Side-chain recognition between a minibinder and PRTRC system protein C

The target, PRTRC system protein C: MSLTVQQLTREFIYNGMTLMDPGPAFSTDQVRDMYTAQYPELTTATVDGPVHNGTVMRYTFVRAAGAKGCHA

The starting minibinder, 75 residues long: SPDDVAVVINLEFDEKTGTLKLRIEVTVNGKTATFDKEVPFRKGVPILVEVEWNPDPDDPDKKVKFQGGFLVDLN

Predicted complex (target, then binder):
């Protein structure tokens, strides 16, 4: 019996946009933190997921409810 | 330059228990830690591998994390 192993691609979704994965050395929390430079509201966001479809692991950054909305 | 980080994952299937046995070796700047995990094998279901390790216990900012999803198929 032999094994075939496939590493799934991570996909990060925020506000309907797909954000680039900086690589597997970064946790999902670290990826969110990297994007706070562009989207400061992500400082308090949660990371939902993963949801998978056999080839992709999808994570969604979700703004905290009731956070002050500094609209960018 | 930044810290050198390497991750090596070895997988075996244990037919007696129906589990995948993972040995995860994390190397940071020449220091290595090994993590063993067992998960049930389910066809078509990815496994999540999450490990964290601090090679310098006096400095919490040195902690490294690895996350990966792997789909394993038996042939």

The site comprises the target's N-terminal segment from M1 to R10, much of it a strand, a loop and helix spanning P24 to Q30, and the strand residues H52, M57 and Y59. The starting binder has no reliable placement on it. Every structure and effect on binding here comes from computer prediction, not measurement.

1. The first mutant changes L to P at position 11, in the binder's first strand, which has no dependable contacts yet. Predicted affinity rises, and this becomes the working design. P11 rests against target L3 and V5. Its compact, nonpolar ring may fit these side chains better, or its rigidity may settle the strand.

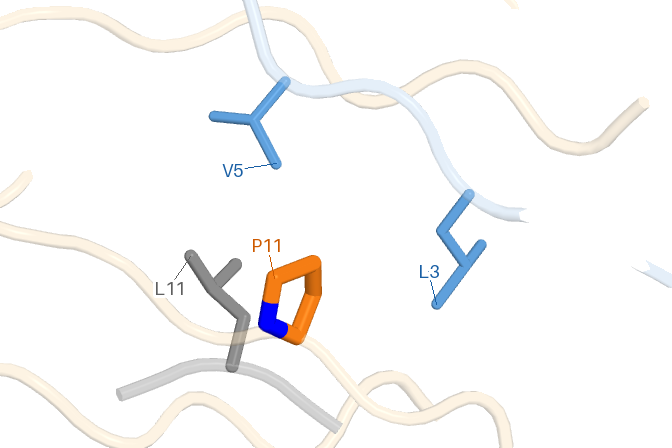
L to P at position 11, with the old side chain gray, the new one orange and target L3 and V5 blue. Here and below, any dashes link polar atoms that lie close in one sampled model; the text goes by what most predictions agree on, which may be fewer bonds.

2. Q to G at position 67, in the fifth strand, removes a side chain that hydrogen-bonds to target R10, from a residue whose backbone pairs with target P24. The modelled interaction gets weaker, so Q67 stays. Glycine only grazes R10 and keeps neither bond, probably because it lacks the amide and loosens the backbone.

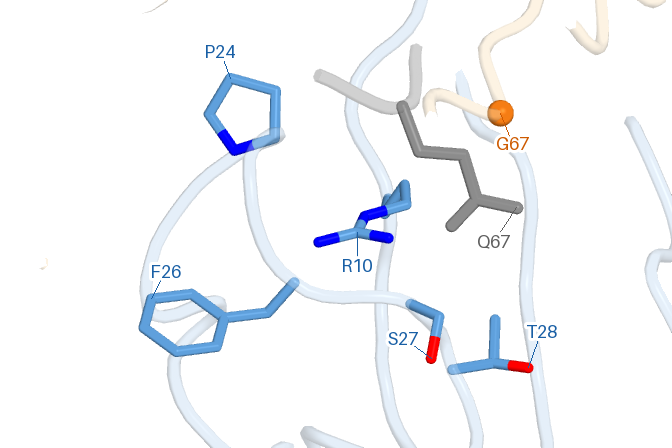
Q to G at position 67, with target R10, P24 and T28.

3. This mutant combines E to R at position 12 with L to K at position 71. E12 brushes target L3, while L71 shares a backbone hydrogen bond with target Q6. Predicted affinity falls, and both swaps are dropped. The binder's placement becomes uncertain, and either new positive charge could be responsible.

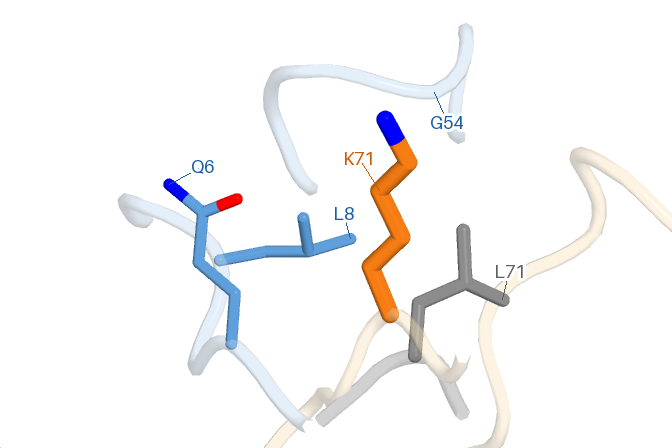
L to K at position 71, with target Q6, L8 and G54.

4. K to I at position 65 replaces a fifth-strand lysine in light contact with target P24, A25 and Q30. Predicted affinity is essentially unchanged, and K65 stays. Isoleucine also skims target F26 and S27, and binder E15 meets target M1, but these additions apparently contribute little.

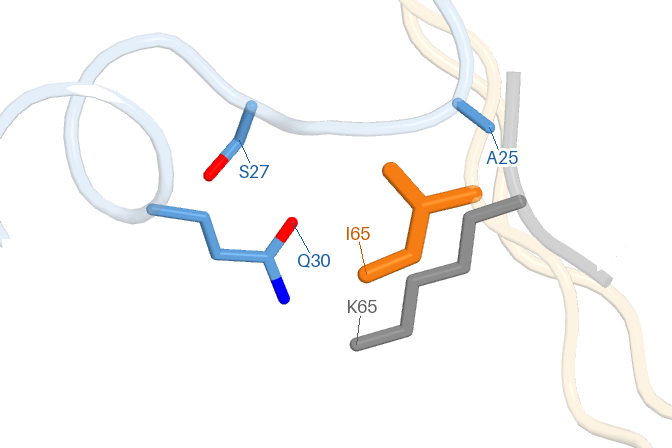
K to I at position 65, with target A25, S27 and Q30.

5. F to L at position 70 removes a fifth-strand ring that lies against target V5 and Q7. The mutant comes out behind in the prediction and is discarded. It has no reliable placement, suggesting that a smaller hydrophobic group cannot replace the broad aromatic face.

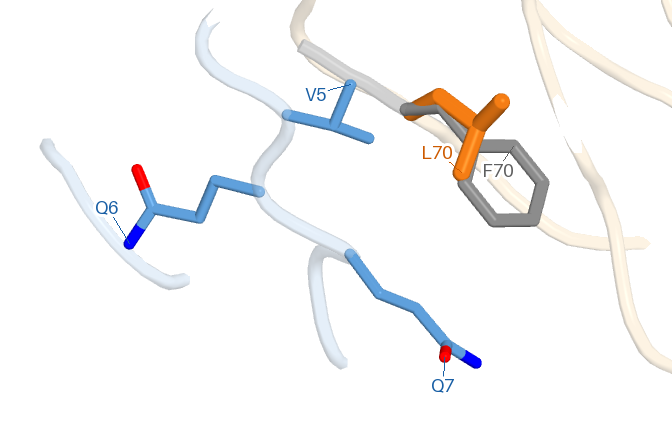
F to L at position 70, with target V5, Q6 and Q7.

6. N to M at position 75 alters the binder's last residue, whose backbone bonds to that of target S2. The modelled interaction holds about level, and N75 is retained. Methionine makes the same bond, which presumably depends little on the side chain.

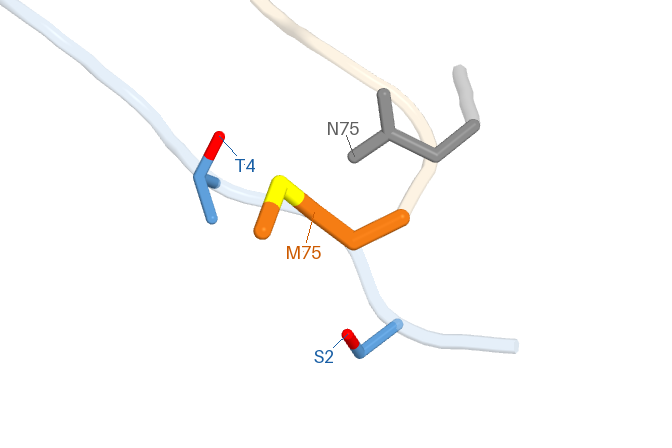
N to M at position 75, with target S2 and T4.

7. L to F at position 71 enlarges the fifth-strand residue paired with the backbone of target Q6. Predicted affinity falls steeply, so L71 stays. No trustworthy arrangement of the complex remains. The rigid ring may be too bulky to let the two strands lie together.

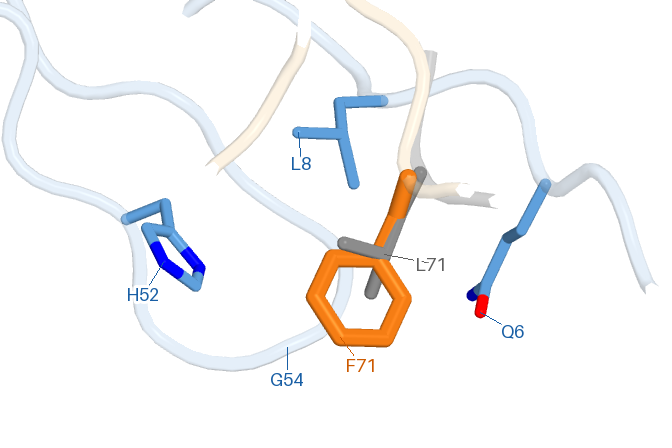
L to F at position 71, with target Q6, L8 and H52.

8. G to P at position 69 puts a ring on a fifth-strand residue whose only contact is a backbone bond with target L8. The mutant is predicted to bind more tightly and becomes the working design. Proline keeps the bond and nestles against target L8, R10 and M57, while binder P46 gains contact with M57 and binder L71 with L8. The ring probably fills vacant space while its carbonyl still accepts the hydrogen bond.

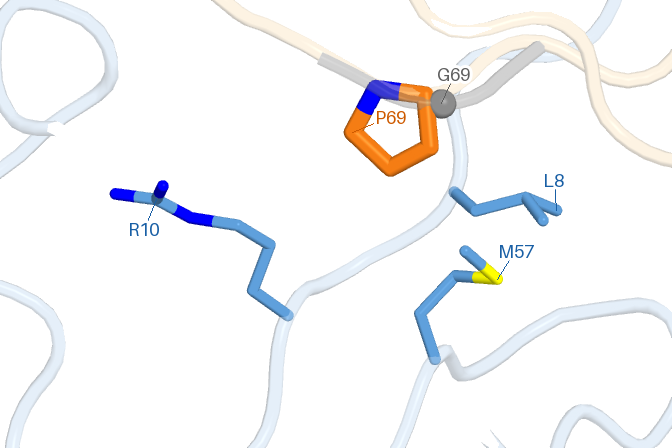
G to P at position 69, with target L8, R10 and M57.

9. V to Q at position 72 replaces a fifth-strand valine that sits against target L3. The modelled interaction gets much weaker, and the swap is rejected. The binder loses its defined placement, plausibly because a polar amide is a poor partner for leucine and favors a strand less than valine does.

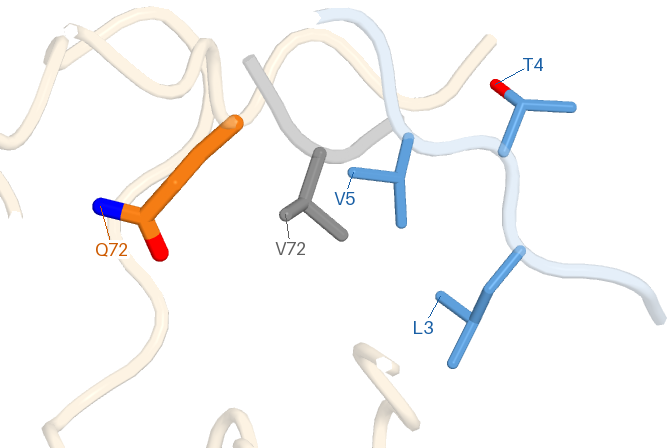
V to Q at position 72, overlaid on the earlier pose, with target L3, T4 and V5.

10. L to M at position 20 accompanies F to Q at position 70. L20, in the second strand, contacts target L3, and F70 covers target V5 and Q7. Predicted affinity decreases sharply, and neither swap is kept. The new contacts cannot be assigned reliably. Loss of the ring is a likely cause, given mutant 5, but M20 may contribute.

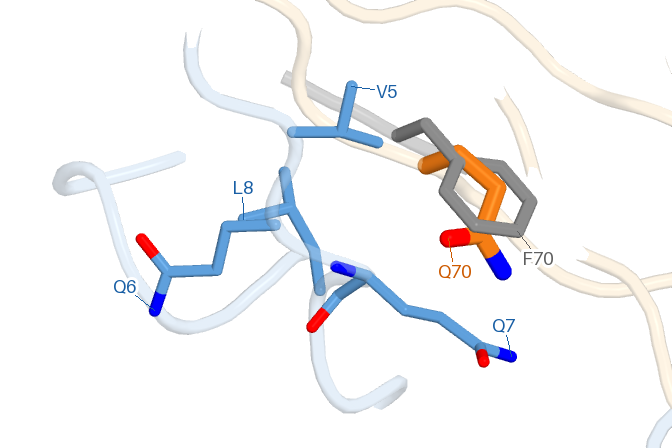
F to Q at position 70, overlaid on the earlier pose, with target V5 through L8.

11. F to I at position 13 comes with G to Q at position 68. F13, in the first strand, leans on target L3, while G68 has no lasting target contact. Predicted affinity increases, and both swaps enter the working design. I13 only brushes L3, but Q68 lies against target Q7. Binder V5 and V7 also reach target P24, and binder V64 reaches target A25. The wider footprint may explain the gain, which cannot be credited to either swap alone.

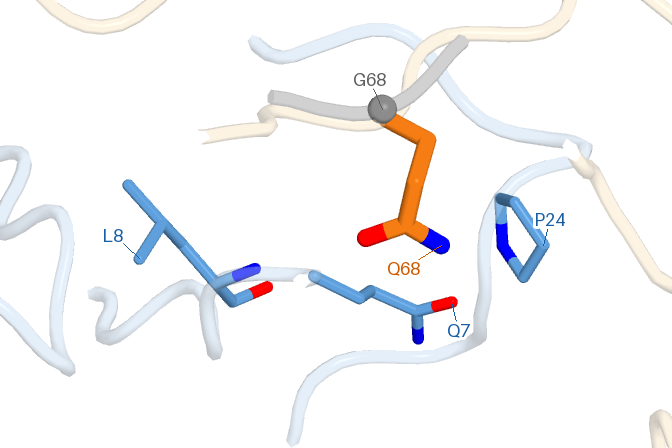
G to Q at position 68, with target Q7, L8 and P24.

12. D to T at position 73 changes a fifth-strand residue whose backbone hydrogen-bonds to both the backbone and side chain of target T4. The mutant comes out far behind in the prediction, so D73 stays. Its placement is uncertain. Threonine could in principle make the same bonds, so the contacts do not explain the loss.

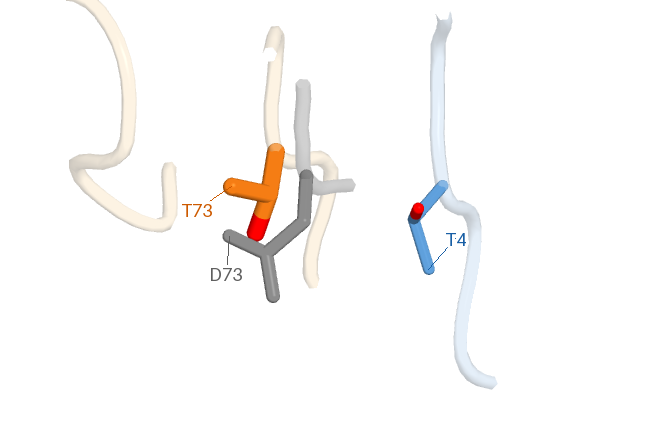
D to T at position 73, with target T4.

13. F to L at position 66 and F to S at position 70 remove two fifth-strand rings, the former touching target A25 and the latter target V5 and Q7. The mutant is predicted to bind far more weakly and is set aside. No dependable complex emerges. Lost nonpolar surface is a likely reason, consistent with the other swaps at 70, although the share of L66 is unknown.

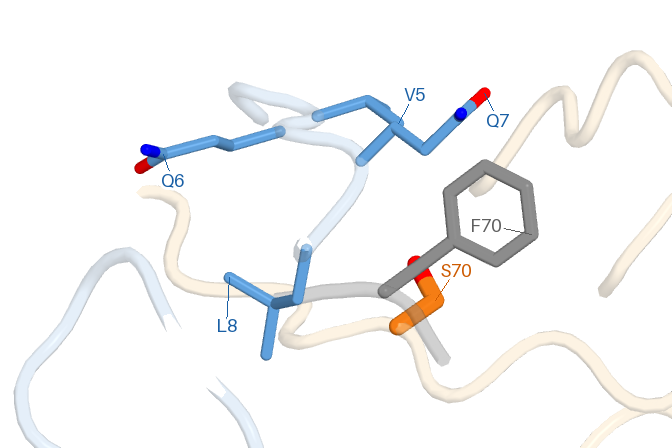
F to S at position 70, overlaid on the earlier pose, with target V5 through L8.

14. P to L at position 2 alters a loop residue with no persistent target contact. The modelled interaction gets stronger, and the swap is carried forward. Binder L2 settles against target A25, probably because its longer, flexible side chain reaches a nonpolar surface that proline cannot.

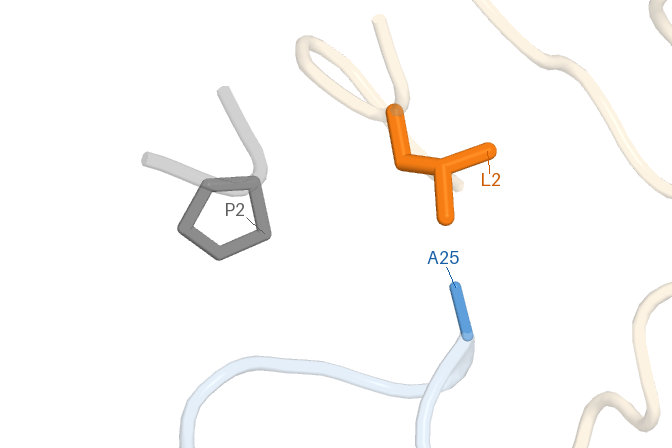
P to L at position 2, with target A25 and the old binder overlaid on the new pose.

15. E to V at position 12 replaces a first-strand glutamate that just grazes target L3. Predicted affinity decreases, and E12 remains. Valine grazes L3 too, so the contacts leave this result unexplained.

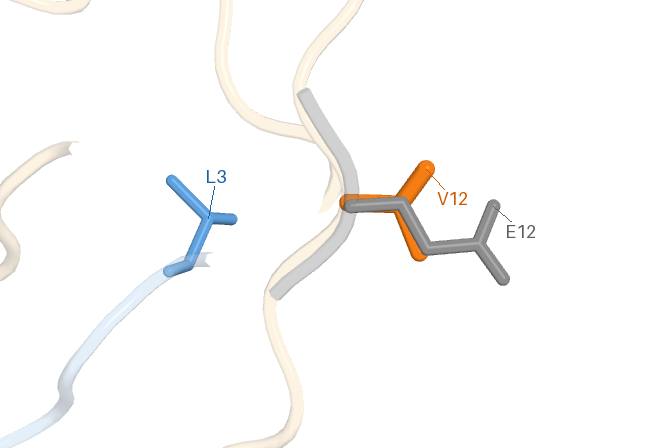
E to V at position 12, with target L3.

16. I to V at position 47 and L to T at position 48 shorten neighbors in the fourth strand. I47 has no consistent target contact, and L48 lightly touches target Y59. The mutant comes out ahead in the prediction and becomes the working design. V47 remains out of contact, while T48 skims target M57 and Y59. Binder K65 now presses on target Q30, and binder Q67 meets target T28 and bonds through its backbone to target R10, although binder V72 eases off target L3. Together, the smaller residues may let the fifth strand seat differently.

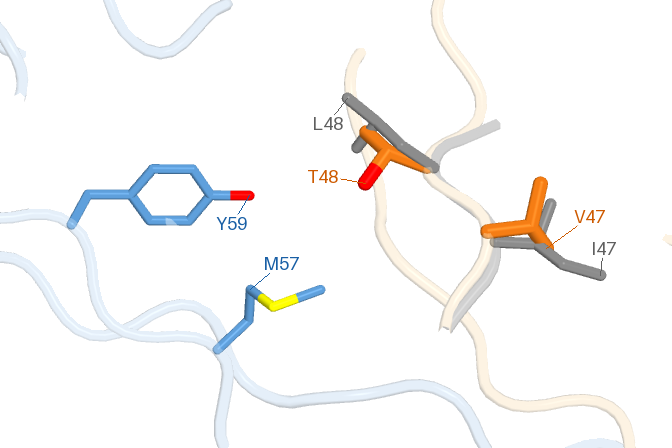
I to V at position 47 and L to T at position 48, with target M57 and Y59.

17. I to L at position 13 is paired with V to I at position 72. I13 by now rests on target L3, while V72 only brushes target L3 and T4. Predicted affinity hardly moves, and neither swap is adopted. Both new residues lie against L3, suggesting that this patch accepts similar aliphatic shapes.

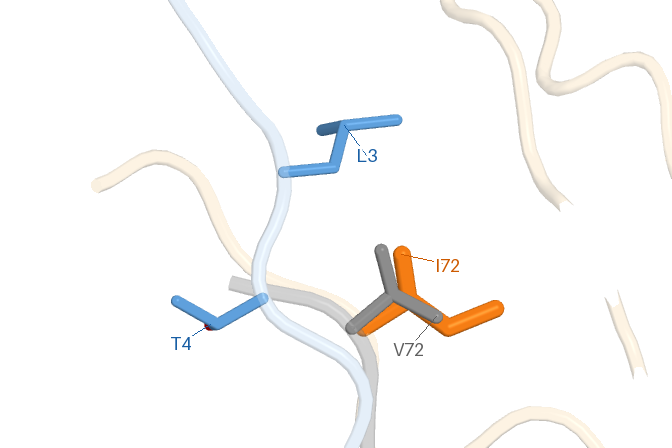
V to I at position 72, with target L3 and T4.

18. Q to Y at position 67 replaces a glutamine that lies against target S27 and T28 and hydrogen-bonds to target Y59 and the T28 backbone. Its own backbone bonds to target R10 and P24. Predicted affinity falls greatly, so Q67 stays. Tyrosine lies along target A25, F26 and S27, keeping only the P24 bond. Binder F66 gains contact with P24, but binder V5 and V7 lose their hold on that loop. The bulky ring probably cannot reproduce the amide's bonding geometry.

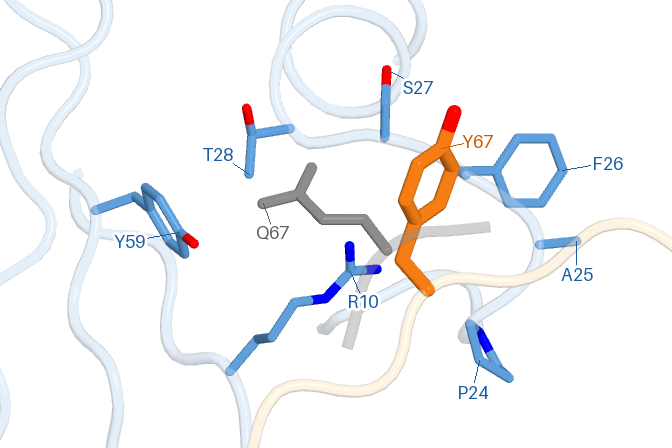
Q to Y at position 67, with target R10, P24 through T28, and Y59.

The best design overall is mutant 16, predicted to bind far more tightly than the start. It carries the new residues L2, P11, I13, V47, T48, Q68 and P69.

Its sequence: SLDDVAVVINPEIDEKTGTLKLRIEVTVNGKTATFDKEVPFRKGVPVTVEVEWNPDPDDPDKKVKFQQPFLVDLN

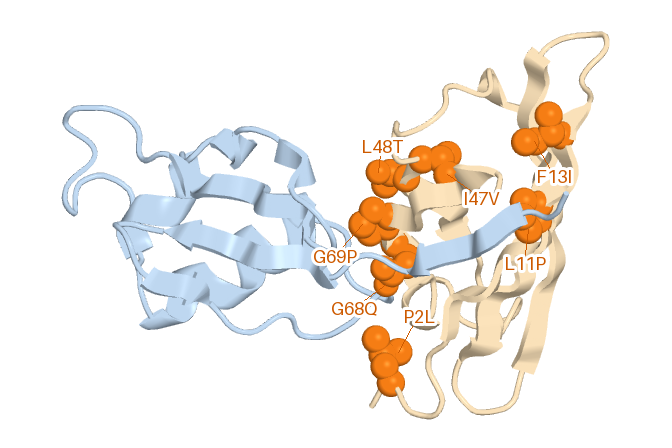
The final complex, with the target pale blue, the binder pale orange and side chains that differ from the start as orange spheres.

The predictions favor a binder strand that pairs with the target's N-terminal segment, through backbone bonds from binder positions 69, 71, 73 and 75 to target L8, Q6, T4 and S2. Along it they favor a hydrogen-bonding glutamine at 67, proline at 69, phenylalanine at 70, leucine at 71, a branched aliphatic residue at 72 and, for unclear reasons, aspartate at 73.

Around this strand, the favored design is largely nonpolar. Binder I9, P11, I13 and L74 cover the patch at target L3 and V5, and binder P46 meets target L8, H52 and M57. Binder L2, V5, V7, V64 and F66 cover target P24 to F26, with L2 ending up against F26. Binder positions 65 and 75 tolerate the swaps tried. The predictions argue against glycine or tyrosine at 67, losing the ring at 70, adding one at 71, a polar amide at 72, threonine at 73 and replacing glutamate at 12.